Student: What is the starting design, and how does it sit on its target?

The target, an antibiotic biosynthesis monooxygenase from Pseudonocardia: MICAVVTYRVRPGREDEAVTLFGELTAASAQEPGCLTFRVHRSEEDPQEFLLYERYRDDAGLEAHRSSEHFTTLAVNGLFPLLESREPRLYRPLPDQRSQT

The starting nanobody: EVQLVESGGGLVQAGESLRLSCAASGSIKNVLFVGWYRQPPGKQREGVAAILNSGITVYAESVKGRFAISKANAKNTVYLQMNSLRPEDTAVYYCKVLTQQGAYWGQGTQVTVSS

This is the structural model for those sequences.
């Protein structure tokens, strides 16, 4: 299982359009067999900043998302031109941390 | 069973225009977006334009300002107006309807732009 945390910073005045595109990207990503979670959050402190929390079954699930036609259409051609910046970071879950004594 | 039918392709000279249509044979529910894709000779299929259910349109950089996507709400039809065509626009053009349950693809229409 792979977790992606992606920060998006949207250009001023383009936030409402980005919200609509995030909604469509969420709905399309939810149809991917390898996408377990896709959730978009807006910063409480900065209305230009958004946080995406994504979980994929495995490396193949993440690759299928990044190569999907809806990602190209909605993210690359739709959202990316609206951004000041985008920073994806990948994580893997830690093992069960409750120690057995 | 719903079918998508593309039409409007053909052979034109550089600088001319074509209008592609994508018509559904019946009602499609829960549509997320409708998109046009193209496959140039010997290359992978690439996204061209899409119209979201909200009415927002998106375009590939190579076609911005030349192509326009629109829809006729009552006809279940989406159009791609292609102006100022170039030889590099030569491809088979496909329409895709993405729904909450999956995608429908048309069979494609050939567009050939001669210099």
């Amino acid at each position: 299982m792979i977790c992606a945390v992606v920060t998006y910073r949207v250009r001023p005045g383009r936030e409402d359009e980005a919200v609509t595109l995030f909604g469509e990207l969420t709905a399309a990503s939810a149809q991917e067999p390898g996408c377990l979670t896709f959730r978009v959050h807006r910063s409480e402190e900065d209305p230009q900043e958004f946080l995406l929390y994504e979980r994929y079954r495995d490396d193949a699930g993440l690759e299928a998302h990044r190569s999907s036609e809806h990602f190209t259409t909605l993210a690359v051609n739709g959202l990316f031109p609206l951004l000041e910046s985008r920073e994806p970071r990948l994580y893997r879950p830690l093992p069960d941390q409750r120690s057995q004594t | 069973e719903v079918q998508l039918v593309e039409s409007g392709g053909g052979l034109v000279q550089a600088g001319e225009s074509l209008r592609l249509s994508c018509a559904a044979s019946g009602s499609i529910k829960n549509v997320l977006f409708v998109g046009w894709y193209r496959q140039p000779p010997g290359k992978q299929r690439e996204g061209v334009a899409a119209i979201l259910n909200s009415g927002i349109t998106v375009y590939a950089e190579s076609v911005k300002g030349r192509f326009a996507i629109s829809k006729a709400n009552a006809k279940n039809t989406v159009y791609l107006q292609m102006n100022s065509l170039r030889p590099e626009d030569t491809a088979v053009y496909y329409c895709k309807v993405l729904t909450q349950q999956g995608a429908y693809w048309g069979q494609g229409t050939q567009v050939t732009v001669s210099s």

Tutor: It lies against a helical surface. Structures and outcomes here are computed rather than measured, so every effect on binding is a prediction. Numbering is sequential along each chain, not by an antibody scheme.

In the binder's CDR1, Leu32 rests on target Ala27 and Ala28, and Phe33 on His70, Thr73 and Leu74. In CDR2, Leu52, Ile56 and Val58 cover a patch that includes target Thr20, Glu24, Leu74 and Gly78. CDR3 makes backbone hydrogen bonds with target Gln31, while its Lys96 and the framework's Arg45 form salt bridges with target Glu69.

Student: The first round is Leu52Asp/Leu98Arg. Leu52 lies against target Glu24 and Leu74, while CDR3's Leu98 grazes Ala28, Gln31 and His70. Would the complex be more or less stable?

Tutor: Less stable, by prediction, so the starting design remains the incumbent, the best so far. The variant has no reliable placement. Aspartate may repel target Glu24, or arginine may fit poorly; this round cannot separate them.

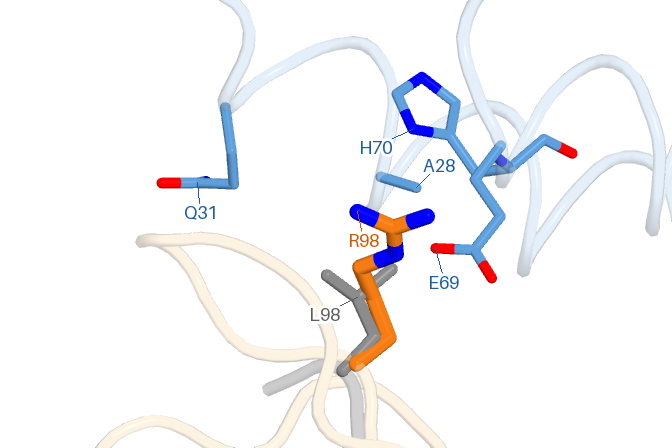
Leu98Arg near target Ala28, Gln31, Glu69 and His70, with the old side chain gray, the new one orange and target residues blue. Throughout, dashed lines are the polar contacts of just the one model drawn; the text counts only contacts that most of the models share.

Student: Phe33 sits against target His70, Thr73 and Leu74. Is Phe33Tyr an upgrade?

Tutor: Yes, a large predicted upgrade, and it becomes the incumbent. Tyrosine touches the same residues, so the contacts alone don't explain the gain. Perhaps a ring with a hydroxyl better suits the polar histidine and threonine while still covering the leucine.

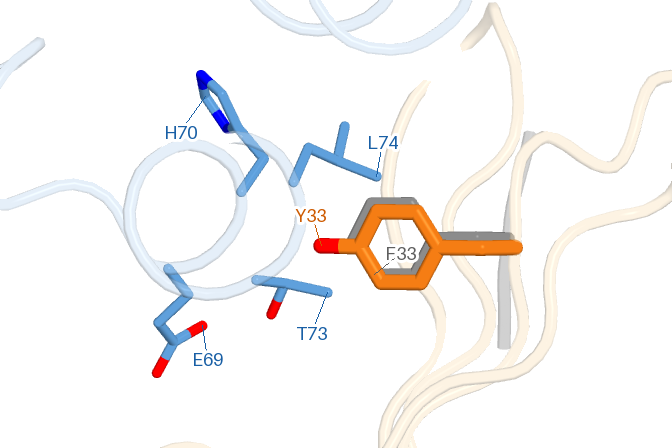
Phe33Tyr beside target Glu69, His70, Thr73 and Leu74.

Student: Leu98 now leans on target Ala28. Should Leu98Val bind worse than the incumbent?

Tutor: Yes, it is expected to bind worse, and is dropped. Valine makes no consistent target contact. The binder also loses Arg45's salt bridge to Glu69 and the backbone hydrogen bonds from Thr99 and Gly102 to Gln31. Leucine's particular shape may help seat CDR3.

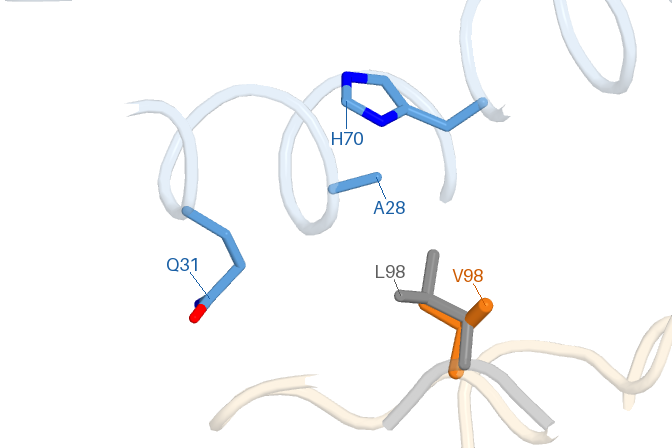
Leu98Val near target Ala28, Gln31 and His70.

Student: In the incumbent, Leu52 meets target Leu21 and Glu24, and Ile56 meets Glu17 and Thr20. Does Leu52Asn/Ile56Tyr reduce affinity?

Tutor: Yes, predicted affinity falls sharply, with no dependable binding arrangement, and the incumbent stays. A polar amide and a bulky ring replace aliphatic side chains, and either could spoil CDR2's fit.

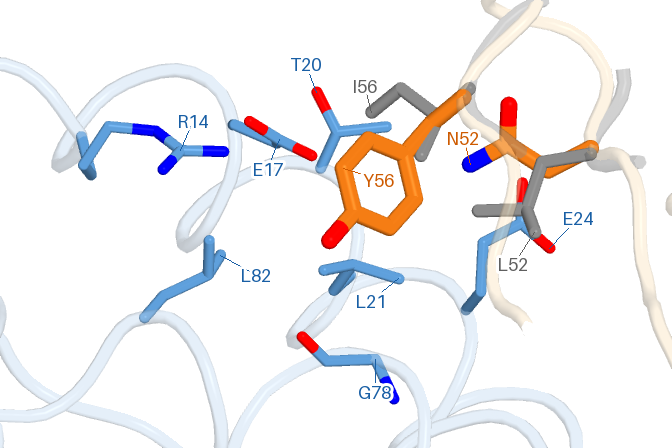
Leu52Asn/Ile56Tyr laid onto the earlier design's pose, near target Glu17, Thr20, Leu21 and Glu24.

Student: Thr99 hydrogen-bonds to target Gln31 through the backbone. Is Thr99His affinity-enhancing, affinity-reducing or neutral?

Tutor: Strongly affinity-reducing in the prediction, so it is discarded. That bond survives, and framework Tyr37 gains one to target Glu69's backbone. But the binder's Arg45 and Lys96 lose their salt bridges to Glu69, and Leu32 leaves target Glu24. Histidine may reshape the loop and shift the binder.

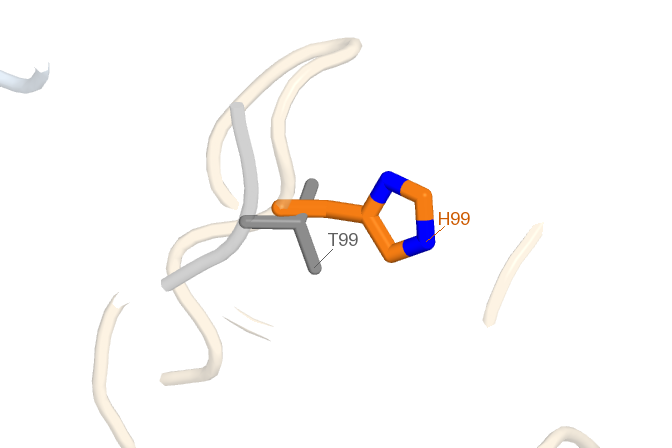
Thr99His, with no target residue close enough to be drawn.

Student: Ile56 lies along target Glu17 and Thr20. With Ile56His, does binding drop?

Tutor: Yes, predicted binding drops steeply, and Ile56 stays. The variant cannot be placed with confidence. Isoleucine probably fits against the threonine's methyl group and the glutamate's carbon stem in a way that a flat, polar ring cannot.

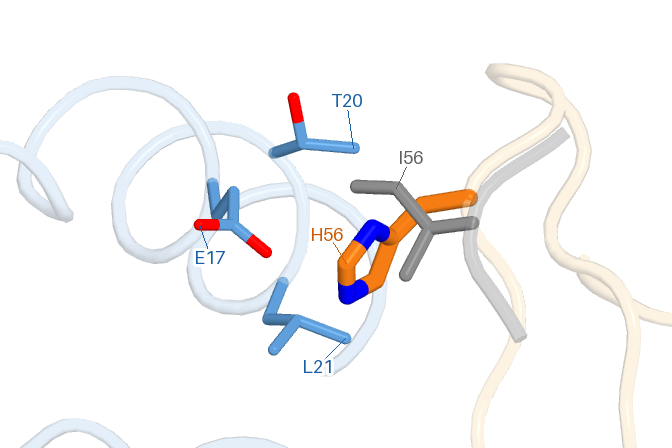
Ile56His near target Glu17, Thr20 and Leu21.

Student: Leu52 covers target Leu21 and Glu24. Would Leu52Asp alone make the complex more or less stable?

Tutor: Far less stable, as computed, with no convincing pose, so it is set aside. Aspartate likely removes a hydrophobic partner for target Leu21 while bringing negative charge close to Glu24.

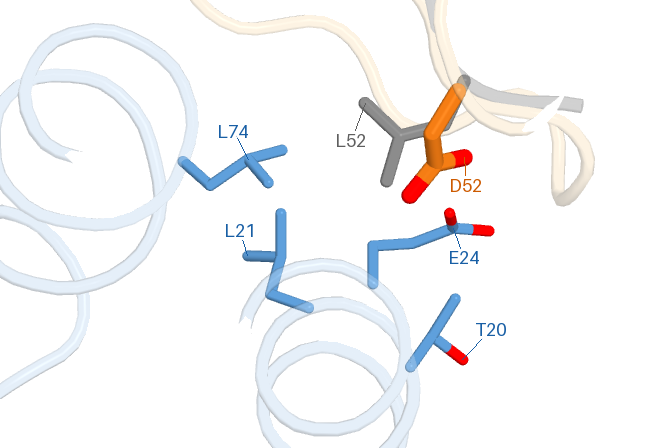
Leu52Asp laid onto the earlier design's pose, near target Thr20, Leu21, Glu24 and Leu74.

Student: Tyr33 rests on target His70, Thr73 and Leu74. Is Tyr33Glu an upgrade?

Tutor: No, a severe predicted downgrade, and tyrosine stays. No trustworthy complex emerges. Glutamate lacks the ring's broad face, and its charge may be unwelcome beside target Leu74 and nearby Glu69.

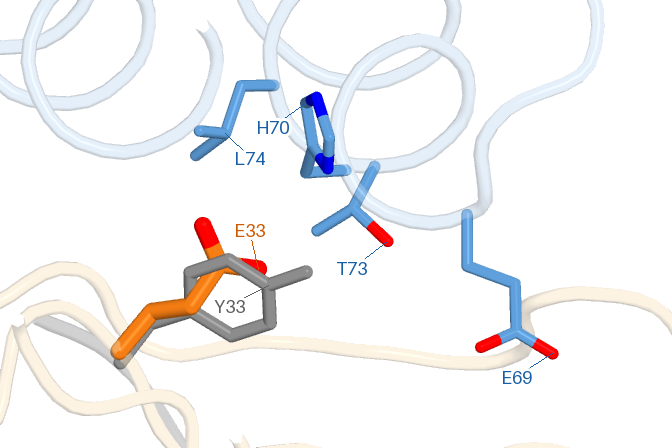
Tyr33Glu laid onto the earlier design's pose, near target Glu69, His70, Thr73 and Leu74.

Student: Leu32 now touches target Glu24 and Ala27, and CDR2's Ser54 just brushes Thr20. Should Leu32His/Ser54Leu bind worse than the incumbent?

Tutor: Yes, it is expected to bind much worse, and neither edit is kept. Its position on the target is uncertain. Histidine may suit the small, nonpolar Ala27 poorly, or leucine may crowd Thr20; neither is tested alone.

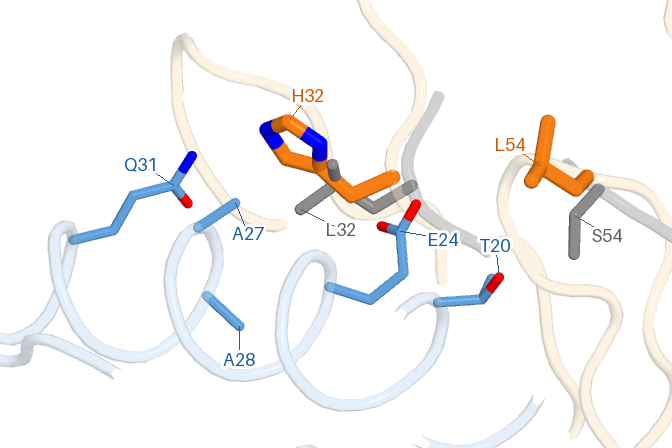
Leu32His/Ser54Leu near target Thr20, Glu24, Ala27, Ala28 and Gln31.

Student: Does Tyr33Ser, replacing the ring against target His70, Thr73 and Leu74, reduce affinity?

Tutor: Yes, it greatly reduces computed affinity, leaving no well-defined pose, and is rejected. Serine retains a hydroxyl but has little reach, which suggests that a hydroxyl is of little use here without the ring.

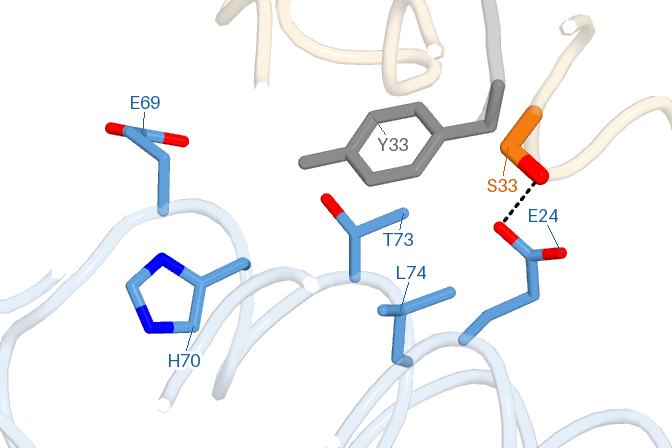
Tyr33Ser near target His70, Thr73 and Leu74.

Student: Tyr33 covers that same patch, and Lys96 pairs with target Glu69. How would you classify Tyr33Val/Lys96Tyr?

Tutor: As heavily affinity-reducing, by prediction, so the incumbent stands. The binder finds no reliable position. Valine offers less surface than the ring, and tyrosine cannot form lysine's salt bridge; either or both could be responsible.

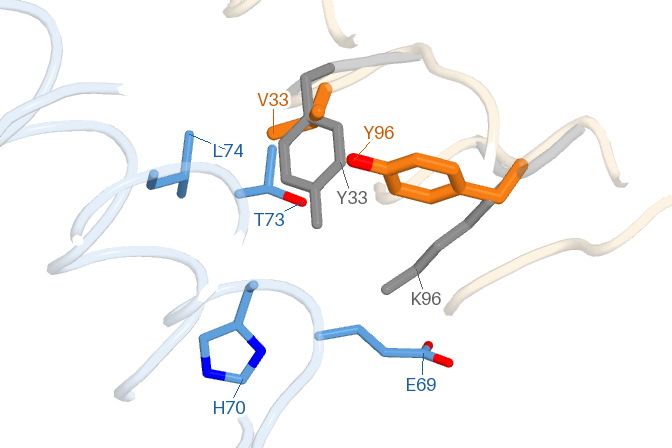
Tyr33Val/Lys96Tyr laid onto the earlier design's pose, near target Glu69, His70, Thr73 and Leu74.

Student: Leu32 sits against target Glu24 and Ala27. Does binding drop with Leu32Ile?

Tutor: No, predicted binding climbs, and this becomes the incumbent. Isoleucine keeps the same partners. The binder's Tyr37 gains a hydrogen bond to target Glu69's backbone, while Lys96 loses its salt bridge, so that bridge seems dispensable here. Branching nearer the backbone may seat CDR1 better, though the contacts give no clear reason.

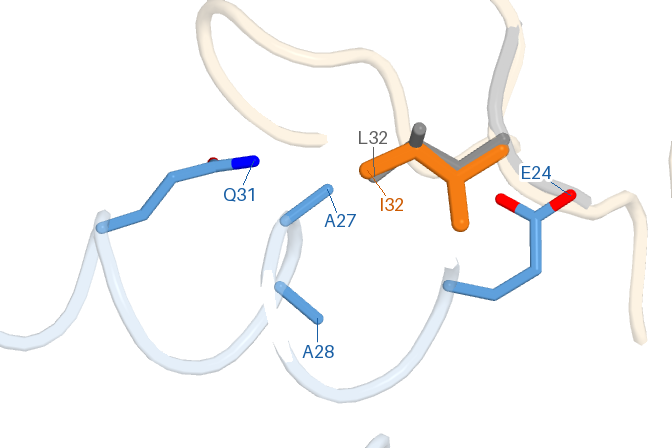
Leu32Ile beside target Glu24, Ala27, Ala28 and Gln31.

Student: Gly102, in CDR3, makes a backbone hydrogen bond with target Gln31. Would Gly102His make the complex more or less stable?

Tutor: About equally stable, as modelled, so glycine stays. Histidine only skims Gln31 and the bond is gone, suggesting that it contributes little by itself.

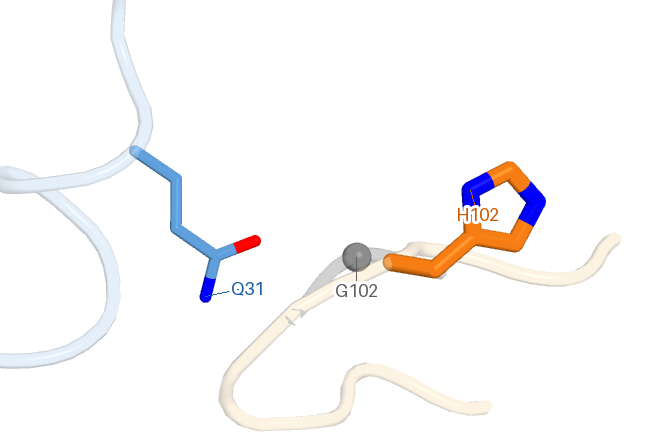
Gly102His near target Gln31.

Student: Ile56 still lies against target Glu17 and Thr20. Is Ile56Asn an upgrade?

Tutor: No, a large predicted downgrade without a credible pose, and it is dropped. Asparagine is close to isoleucine in size but polar. Taken with histidine, that suggests a need for nonpolar surface here, even though the target's residues are polar.

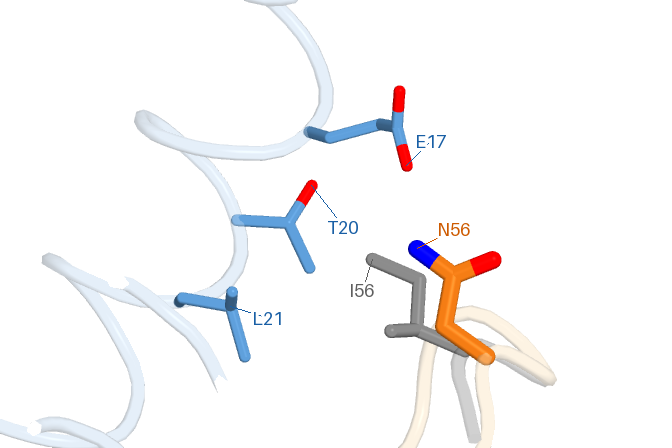
Ile56Asn near target Glu17, Thr20 and Leu21.

Student: In CDR3, Gln100 has a backbone hydrogen bond with target Gln31, and Ala103 has no lasting target contact. Should Gln100Arg/Ala103Ser bind worse than the incumbent?

Tutor: No, it is predicted to bind better, and both edits carry forward. Arg100 keeps the bond and also leans on target Ala27, while Ser103 makes no regular contact. The binder's Ile32 adds target Ala28, and Lys96 regains its salt bridge to Glu69. Arginine's long stem may extend the packing, but serine could be influencing the loop, so neither earns the credit alone.

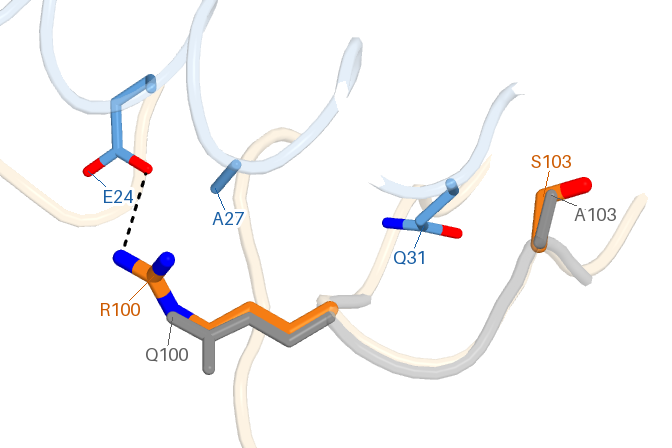
Gln100Arg/Ala103Ser near target Glu24, Ala27 and Gln31.

Student: Val58 touches target Thr73, Asn77 and Gly78, and Leu98 touches Ala28. Does Val58Leu/Leu98Phe reduce affinity?

Tutor: Yes, it reduces predicted affinity, and the incumbent holds. Leu58 keeps target Thr73 and Gly78, reaches Leu21 and Leu74, and leaves Asn77. Phe98 adds target Gln31 and His70. Meanwhile, the binder's Tyr37 loses its hydrogen bond to Glu69's backbone. The added bulk may nudge the binder out of place.

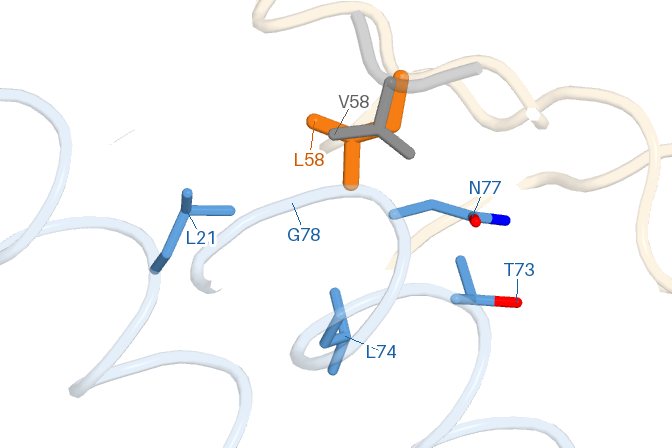
Val58Leu among target Leu21, Thr73, Leu74, Asn77 and Gly78.

Student: Gly102 still has its backbone bond with target Gln31. Is Gly102Asp enhancing, reducing or neutral?

Tutor: Neutral for predicted affinity, so it is not adopted. Like histidine, aspartate loses the bond and only grazes Gln31. This position probably lies at the rim, where a side chain can face solvent.

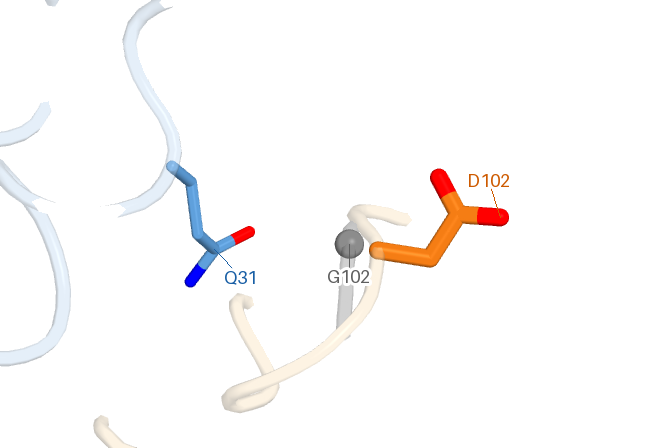
Gly102Asp near target Gln31.

Student: Tyr33 remains against target His70, Thr73 and Leu74. Does binding drop with Tyr33Gln?

Tutor: Yes, computed binding drops a long way, with no settled placement, and tyrosine is retained. Glutamine is uncharged and fairly long, so charge or short reach cannot explain every loss here. The missing aromatic ring is the likely common cause.

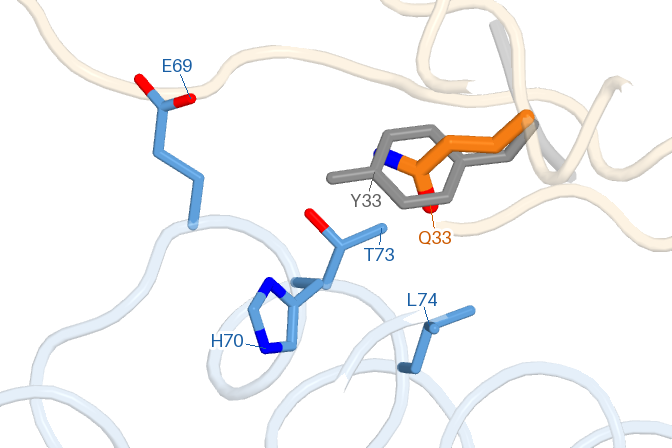
Tyr33Gln near target Glu69, His70, Thr73 and Leu74.

Student: Leu98 rests on target Ala28. Would Leu98Phe alone make the complex more or less stable?

Tutor: Less stable, by prediction, so leucine stays. The ring touches target Ala28, Gln31 and His70, but the binder's Ile32 loses Ala28, perhaps crowded away. Wider contact need not mean a better fit. This edit could account for the earlier pair's decline, which leaves Val58Leu's own effect unknown.

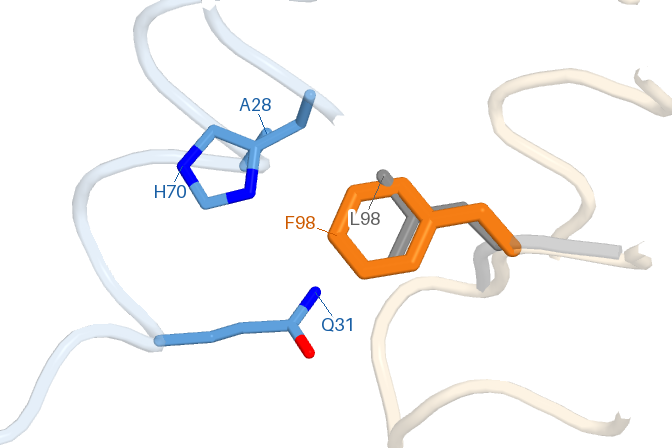
Leu98Phe beside target Ala28, Gln31 and His70.

Student: Which design is best overall?

Tutor: The one carrying Leu32Ile/Phe33Tyr/Gln100Arg/Ala103Ser. Its interface is confidently modelled, and it is predicted to bind far better than the start.

Its sequence: EVQLVESGGGLVQAGESLRLSCAASGSIKNVIYVGWYRQPPGKQREGVAAILNSGITVYAESVKGRFAISKANAKNTVYLQMNSLRPEDTAVYYCKVLTRQGSYWGQGTQVTVSS

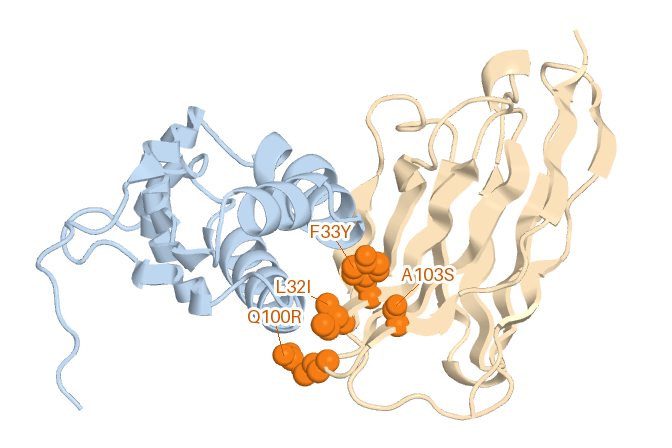
The whole final complex, with the target pale blue, the binder pale orange and the side chains that differ from the start as orange spheres.

Student: What does this target want from a binder?

Tutor: The predictions favor an aromatic ring at binder position 33, preferably tyrosine, against target His70, Thr73 and Leu74. Around it they favor medium-sized aliphatic side chains: Ile32 against target Glu24, Ala27 and Ala28, Leu52 against Leu21, Glu24 and Leu74, and Ile56 against Glu17 and Thr20. Leu98, on target Ala28, does better than smaller valine or larger phenylalanine.

In CDR3, they favor keeping Thr99 and taking Arg100 with Ser103, with the loop's backbone bonded to target Gln31. Position 102 tolerates histidine or aspartate. The binder's Tyr37, Lys96 and Trp105 surround target Glu69, and Val58 covers Thr73, Asn77 and Gly78, though none of these is tested alone.

The predictions argue against losing the ring at binder position 33, putting aspartate at 52 or a polar residue at 56, placing histidine at 99, and adding bulk at 98 simply to touch more of the target.